# Nanobody mutations against a Micrococcales plasmid stabilization protein

Target, plasmid stabilization protein from Micrococcales (possibly a single domain of it): MTARRVVSTRRADEDIVRALEGYLEAEAREAASDLIQALQDARDLLSMHPSLGSARHAAETGILELRSLALRRFPFILFYTDDADAVRIHRVLHSSRDLPAELTGD

Starting nanobody, numbered sequentially along the chain: EVQLVESGGGQVETGGSLRLSCQASGSIESVAAMAWFRQRPGKEREFVATIRWYDGKITYGSSVKGRFTISRDNAKSTVYLQMNSLKPEDTAVYYCYAFKTFLLSWGQGTQVTVSS

All structures and binding effects described here were computed, not measured.

## L104F

The first variant put phenylalanine in place of L104, a CDR3 residue that only grazed target Q40. Its predicted affinity came out behind that of the parent, the starting design, which was kept.

F104 lay against target I36 and Q40, but binder F99 lost its contact with I36 and binder L103 lost target L39. The new ring may have competed with its neighbours for the same hydrophobic surface.

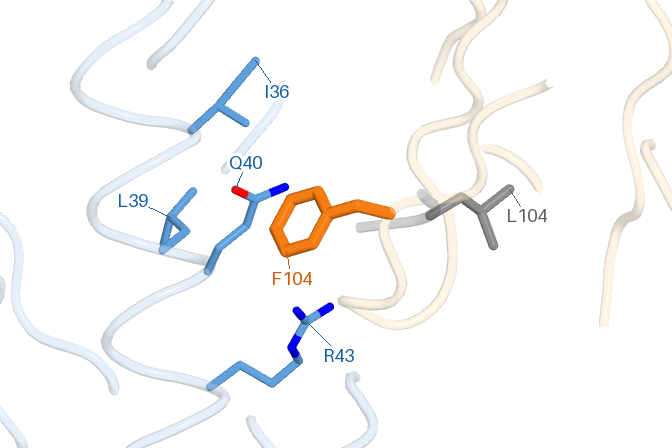
L104F near target I36, L39, Q40 and R43, with the old side chain gray, the new one orange and target residues blue. The close-ups each come from a single predicted structure, whose polar contacts are dashed; the text counts only contacts that most of the models share.

## F99Q

F99 in CDR3 rested on the helical target residues V17, L20 and I36. With F99Q, the binder ended up binding better in the model, and this variant became the parent.

Q99 hydrogen-bonded to target D13 and touched I16 and V17, while binder R52 gained a contact with V17. A slimmer side chain with a polar tip probably suited this spot, where hydrophobic surface bordered an aspartate.

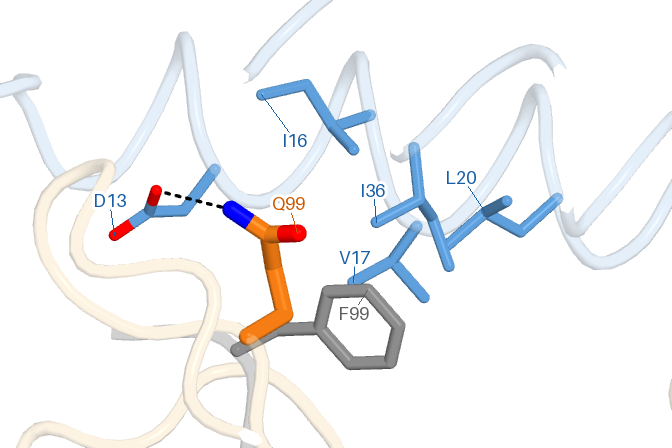
F99Q with target D13, I16, V17, L20 and I36.

## R52K

R52 in CDR2 leaned on target V17 and formed a salt bridge with E21, despite the like charge of target R18 nearby. Put simply, R52K was predicted to make the binder stick much less tightly, and it was dropped.

The variant could not be placed reliably on the target. Since lysine kept the positive charge, the site probably depended on arginine's reach or its flat guanidinium group, which can donate several hydrogen bonds.

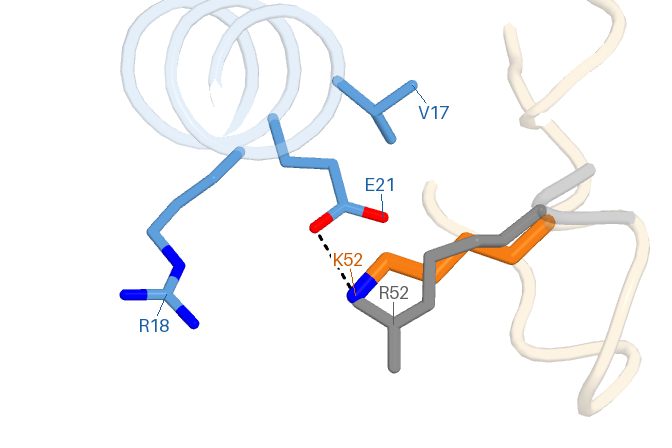
R52K with target V17, R18 and E21.

## T50K, R52V, Q99L and F102S

In CDR2, T50 brushed target E21 and L24, and R52 bridged to E21. In CDR3, Q99 bonded to target D13, while F102 nestled among target S8, I16, L39, R43, L78 and I89. Mutating all four greatly worsened predicted binding, so the parent stayed.

K50 took over the salt bridge to target E21, V52 hardly reached V17, and L99 touched L20. S102 made only a backbone hydrogen bond to target R43. Emptying the phenylalanine's pocket and removing the arginine were both plausible costs, but could not be separated.

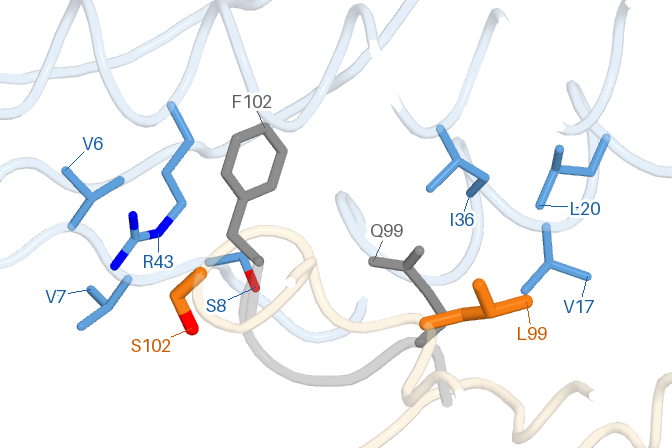
F102S and Q99L with target V6, V7, S8, V17, L20, I36 and R43.

## T50R, Y54W, T59V and F102P

Three of these mutations fell in CDR2, where T50 skimmed target E21 and L24, Y54 touched E14 and hydrogen-bonded to R18, and T59 lay against L24 and E25. The fourth replaced the pocket-filling F102 of CDR3. Affinity was estimated to be far lower than the parent's, and none was kept.

No dependable bound structure emerged. Proline lacks a backbone NH and might have disrupted the bond from position 102 to target S8, though the CDR2 changes could also have been responsible.

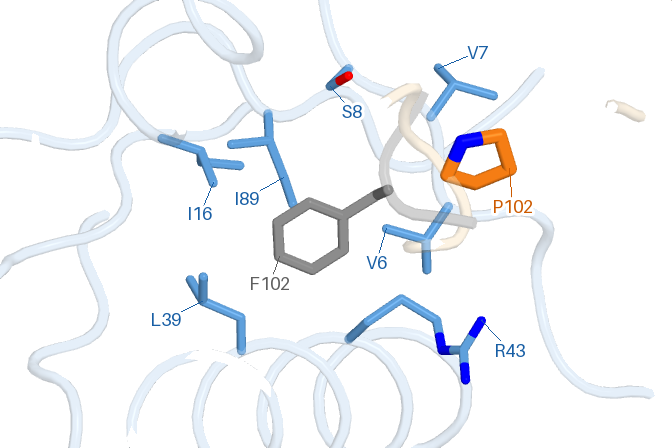
F102P with target V6, V7, S8, I16, L39, R43 and I89.

## R52P

This mutation exchanged the CDR2 arginine that contacted target V17 and E21 for proline. It sharply weakened predicted binding and was discarded.

The binding mode was left uncertain. Proline could not supply the salt bridge and may also have strained the backbone of CDR2.

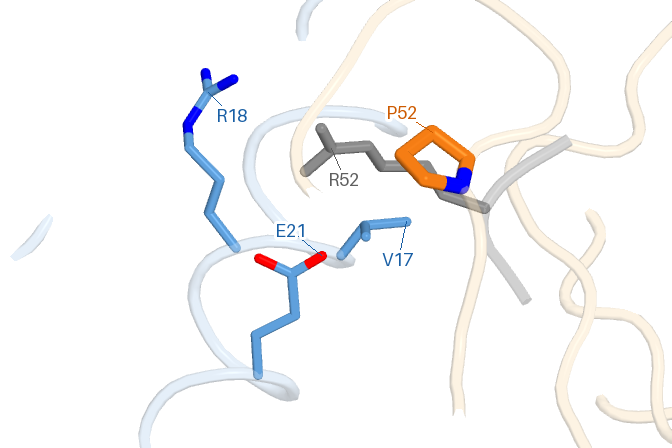
R52P with target V17, R18 and E21.

## T59N

T59 in CDR2 sat against target L24 and E25. Set against the parent, the T59N variant came out behind in computed affinity, so threonine stayed.

N59 hydrogen-bonded to target E21 but gave up both earlier contacts. Binder R52 no longer lay close to target R18, yet neither that relief nor the new bond compensated. Threonine's methyl group probably made it the better neighbour for a leucine.

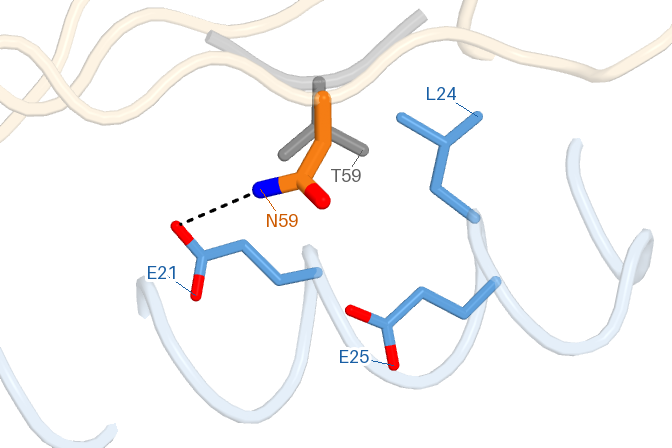
T59N with target E21, L24 and E25.

## T59R, Y97K, K100R and L104M

Besides T59, with its contacts to target L24 and E25, this variant changed three CDR3 residues: Y97 against target I36, K100 at the edge of D13, and L104 against Q40. The binder ended up with much worse predicted binding, and the parent was retained.

The complex was too uncertain to assign contacts. Charges placed beside target L24 and I36 may have been costly, but no mutation was isolated.

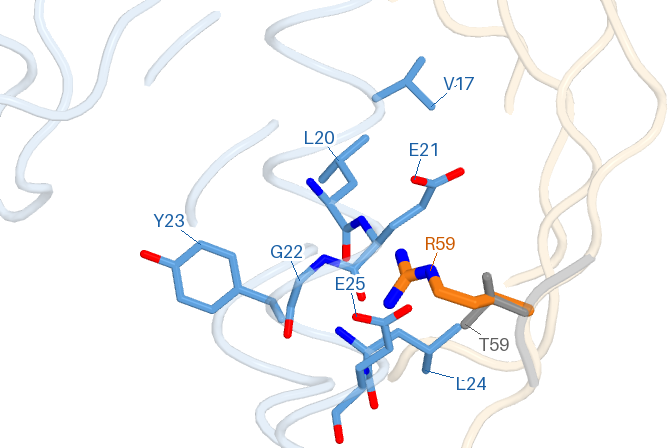
T59R with target V17, L20, E21, G22, Y23, L24 and E25, the variant superimposed on the parent's pose.

## A33P, R52Y, K57G and T101S

A33 in CDR1 touched target V17. In CDR2, R52 and K57 formed salt bridges with target E21 and E25, respectively, and in CDR3 the backbone of T101 bonded to target D13. Together, these mutations were expected to make the binder stick far less tightly, and they were not carried forward.

The model settled on no trustworthy arrangement. Removing the partners of both target glutamates was a likely contributor, in line with the earlier losses at binder position 52.

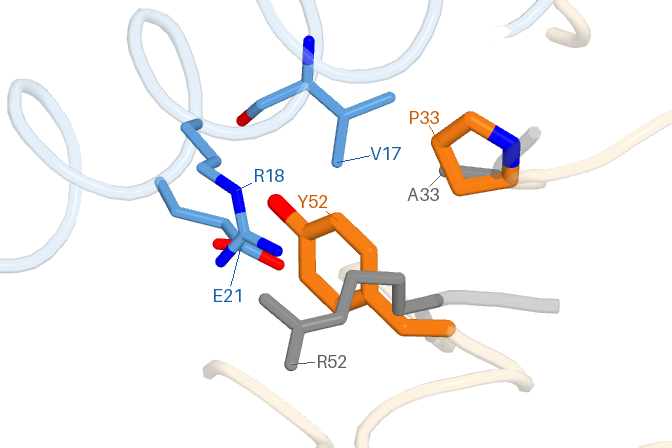
R52Y and A33P with target V17, R18 and E21, the variant superimposed on the parent's pose.

## K100R

K100 in CDR3 made only glancing contact with target D13. On its own, K100R left predicted binding about the same, and the parent kept its lysine.

R100 was just as peripheral, which suggested that the choice between these basic residues mattered little here.

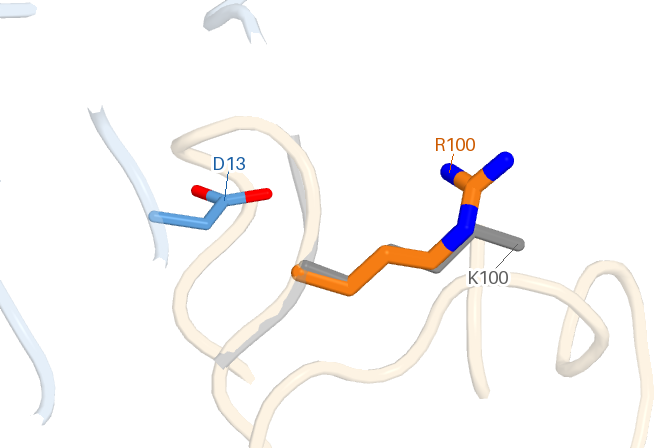
K100R beside target D13.

## F102L

F102 in CDR3 filled a pocket between the target's strands (S8, L78, I89) and helices (I16, L39, R43), with its backbone bonded to S8. The F102L variant's affinity was estimated to be close to the parent's, and phenylalanine was retained.

L102 kept only the contacts with target R43 and I89 and lost the backbone bond. The contacts did not explain why this cost so little, though leucine may have been large and hydrophobic enough to substitute.

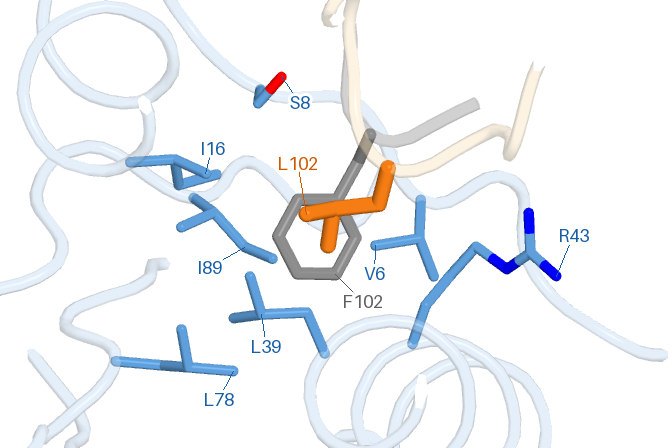
F102L with target V6, S8, I16, L39, R43, L78 and I89.

## F102V

Here valine replaced the same phenylalanine in the pocket beside target S8. The mutation weakened modelled binding and was set aside.

Like leucine, V102 touched target R43 and I89, but this time binder T101 also lost its backbone bond to target D13, and binder L104 left target Q40. The shorter, beta-branched side chain may have seated the whole loop less well.

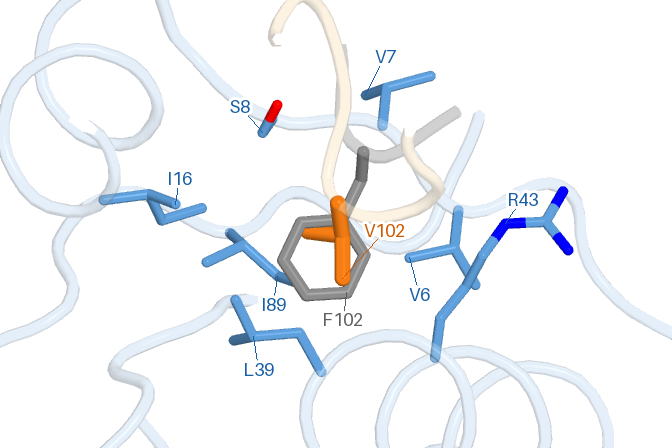
F102V with target V6, V7, S8, I16, L39, R43 and I89.

## R52Q

Glutamine took the place of R52, the CDR2 partner of target V17 and E21. Predicted affinity came out far behind the parent's, so arginine stayed.

No convincing complex was obtained. Glutamine could hydrogen-bond but was shorter and uncharged. With lysine and proline also faring badly alone, the site appeared to need arginine's charge and shape together.

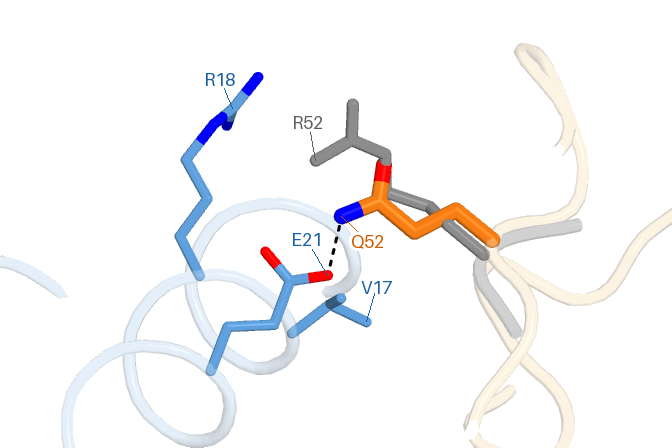
R52Q with target V17, R18 and E21.

## L104F on the F99Q parent

L104F was now made in the parent carrying Q99, where L104 of CDR3 rested against target Q40. This time the binder ended up binding better in the prediction, and the variant became the new parent.

F104 spread across target I36, L39, Q40 and R43, although binder Q99 lost its hydrogen bond to target D13. The backgrounds of the two L104F variants differed only at position 99. Removing that phenylalanine, which had also touched target I36, probably made room for the new ring.

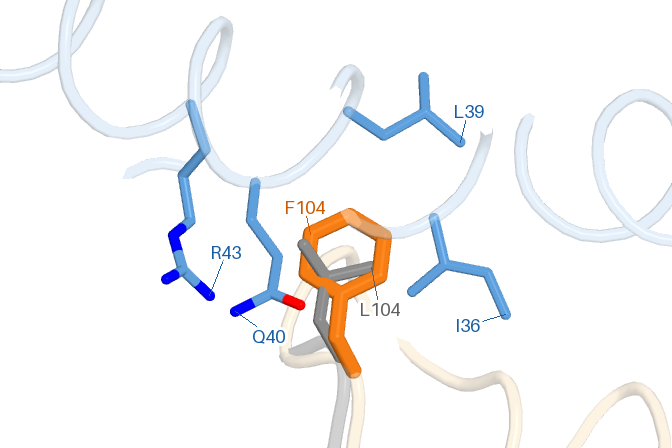
L104F with target I36, L39, Q40 and R43.

## Q99L

In this parent, Q99 of CDR3 lay against target I16 and V17. Q99L was predicted to make the binder stick less tightly, and glutamine was kept.

L99 touched target D13 and I16, while binder F104 lost target R43 and framework F37 lost target A32. The parent already lacked the hydrogen bond to D13, so losing it could not be the explanation. Leucine, like phenylalanine before it, may simply have been a poorer neighbour for that aspartate.

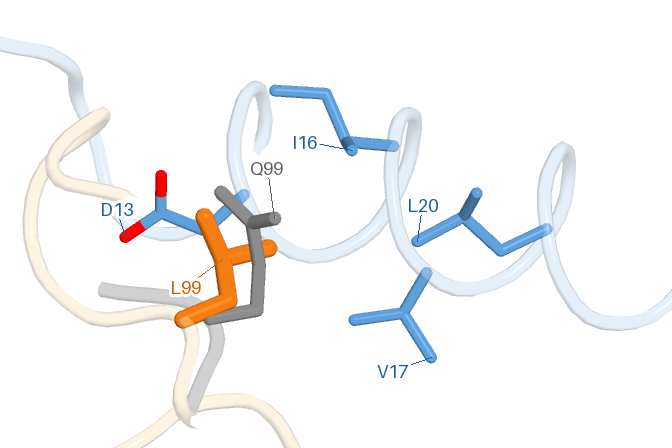
Q99L with target D13, I16, V17 and L20.

## V31F, K57R, T101N and L103Q

V31 in CDR1 had no consistent contact with the target, and K57 in CDR2 formed a salt bridge with target E25. In CDR3, the backbones of T101 and L103 bonded to target D13 and R43, respectively. The combination improved predicted binding, and all four mutations were carried forward.

F31 made no lasting contact either, and R57 preserved the salt bridge. N101 kept the bond to target D13, touched V7 and hydrogen-bonded to the backbone of S8, while Q103 hydrogen-bonded to target R43. Binder Q99 bonded to the backbone of target D13, and binder Y97 and F102 reached target L20 and V7, respectively. Contacts from Q99 to target V17 and from F104 to target R43 were lost. Better anchoring of CDR3 was a plausible reason for the gain, but no single mutation could be credited.

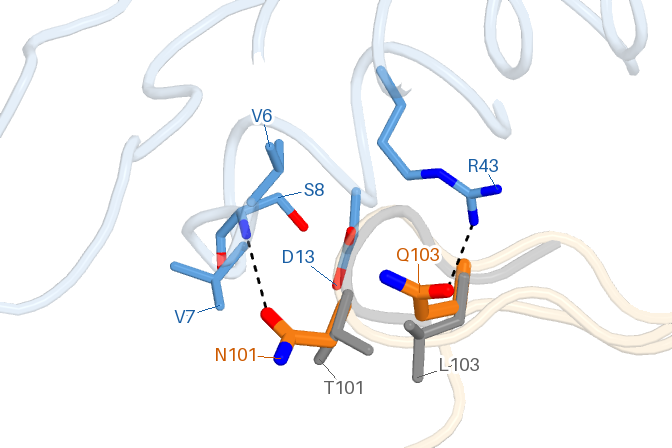
T101N and L103Q with target V6, V7, S8, D13 and R43.

## Final design

The best design carried V31F, K57R, F99Q, T101N, L103Q and L104F. It was predicted to bind far better than the starting nanobody, and its interface was modelled with confidence.

Final sequence: EVQLVESGGGQVETGGSLRLSCQASGSIESFAAMAWFRQRPGKEREFVATIRWYDGRITYGSSVKGRFTISRDNAKSTVYLQMNSLKPEDTAVYYCYAQKNFQFSWGQGTQVTVSS

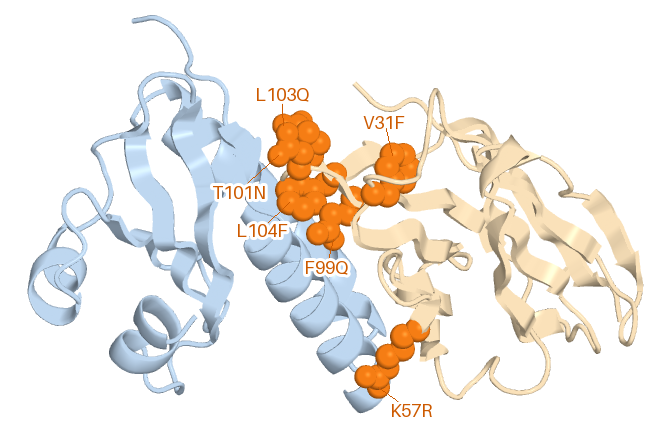
The final complex, with the target pale blue, the binder pale orange and the side chains that differ from the start shown as orange spheres.

## What the predictions favored

In CDR3, the predictions favored a large hydrophobic residue at 102, phenylalanine or leucine, in the pocket by target R43 and I89. They favored glutamine at 99 beside target D13 and, with that in place, phenylalanine at 104 over target I36, L39 and Q40. Amides at 101 and 103 offered hydrogen bonds to target S8 and R43, though they were tested only within a group.

In CDR2, the preference was for arginine at 52 facing target E21 and threonine at 59 against target L24. The final design also paired a basic residue at 57 with target E25 and Y54 with target R18. Binder F37, F47, Y97 and W106 covered the helical surface around target L20, L24, A32 and I36, and framework E46 bridged to target R29, although these residues were never varied individually.

The changes to avoid were replacing R52, even with lysine, shrinking position 102 to valine, putting asparagine at 59 or leucine at 99, and placing phenylalanines at both 99 and 104.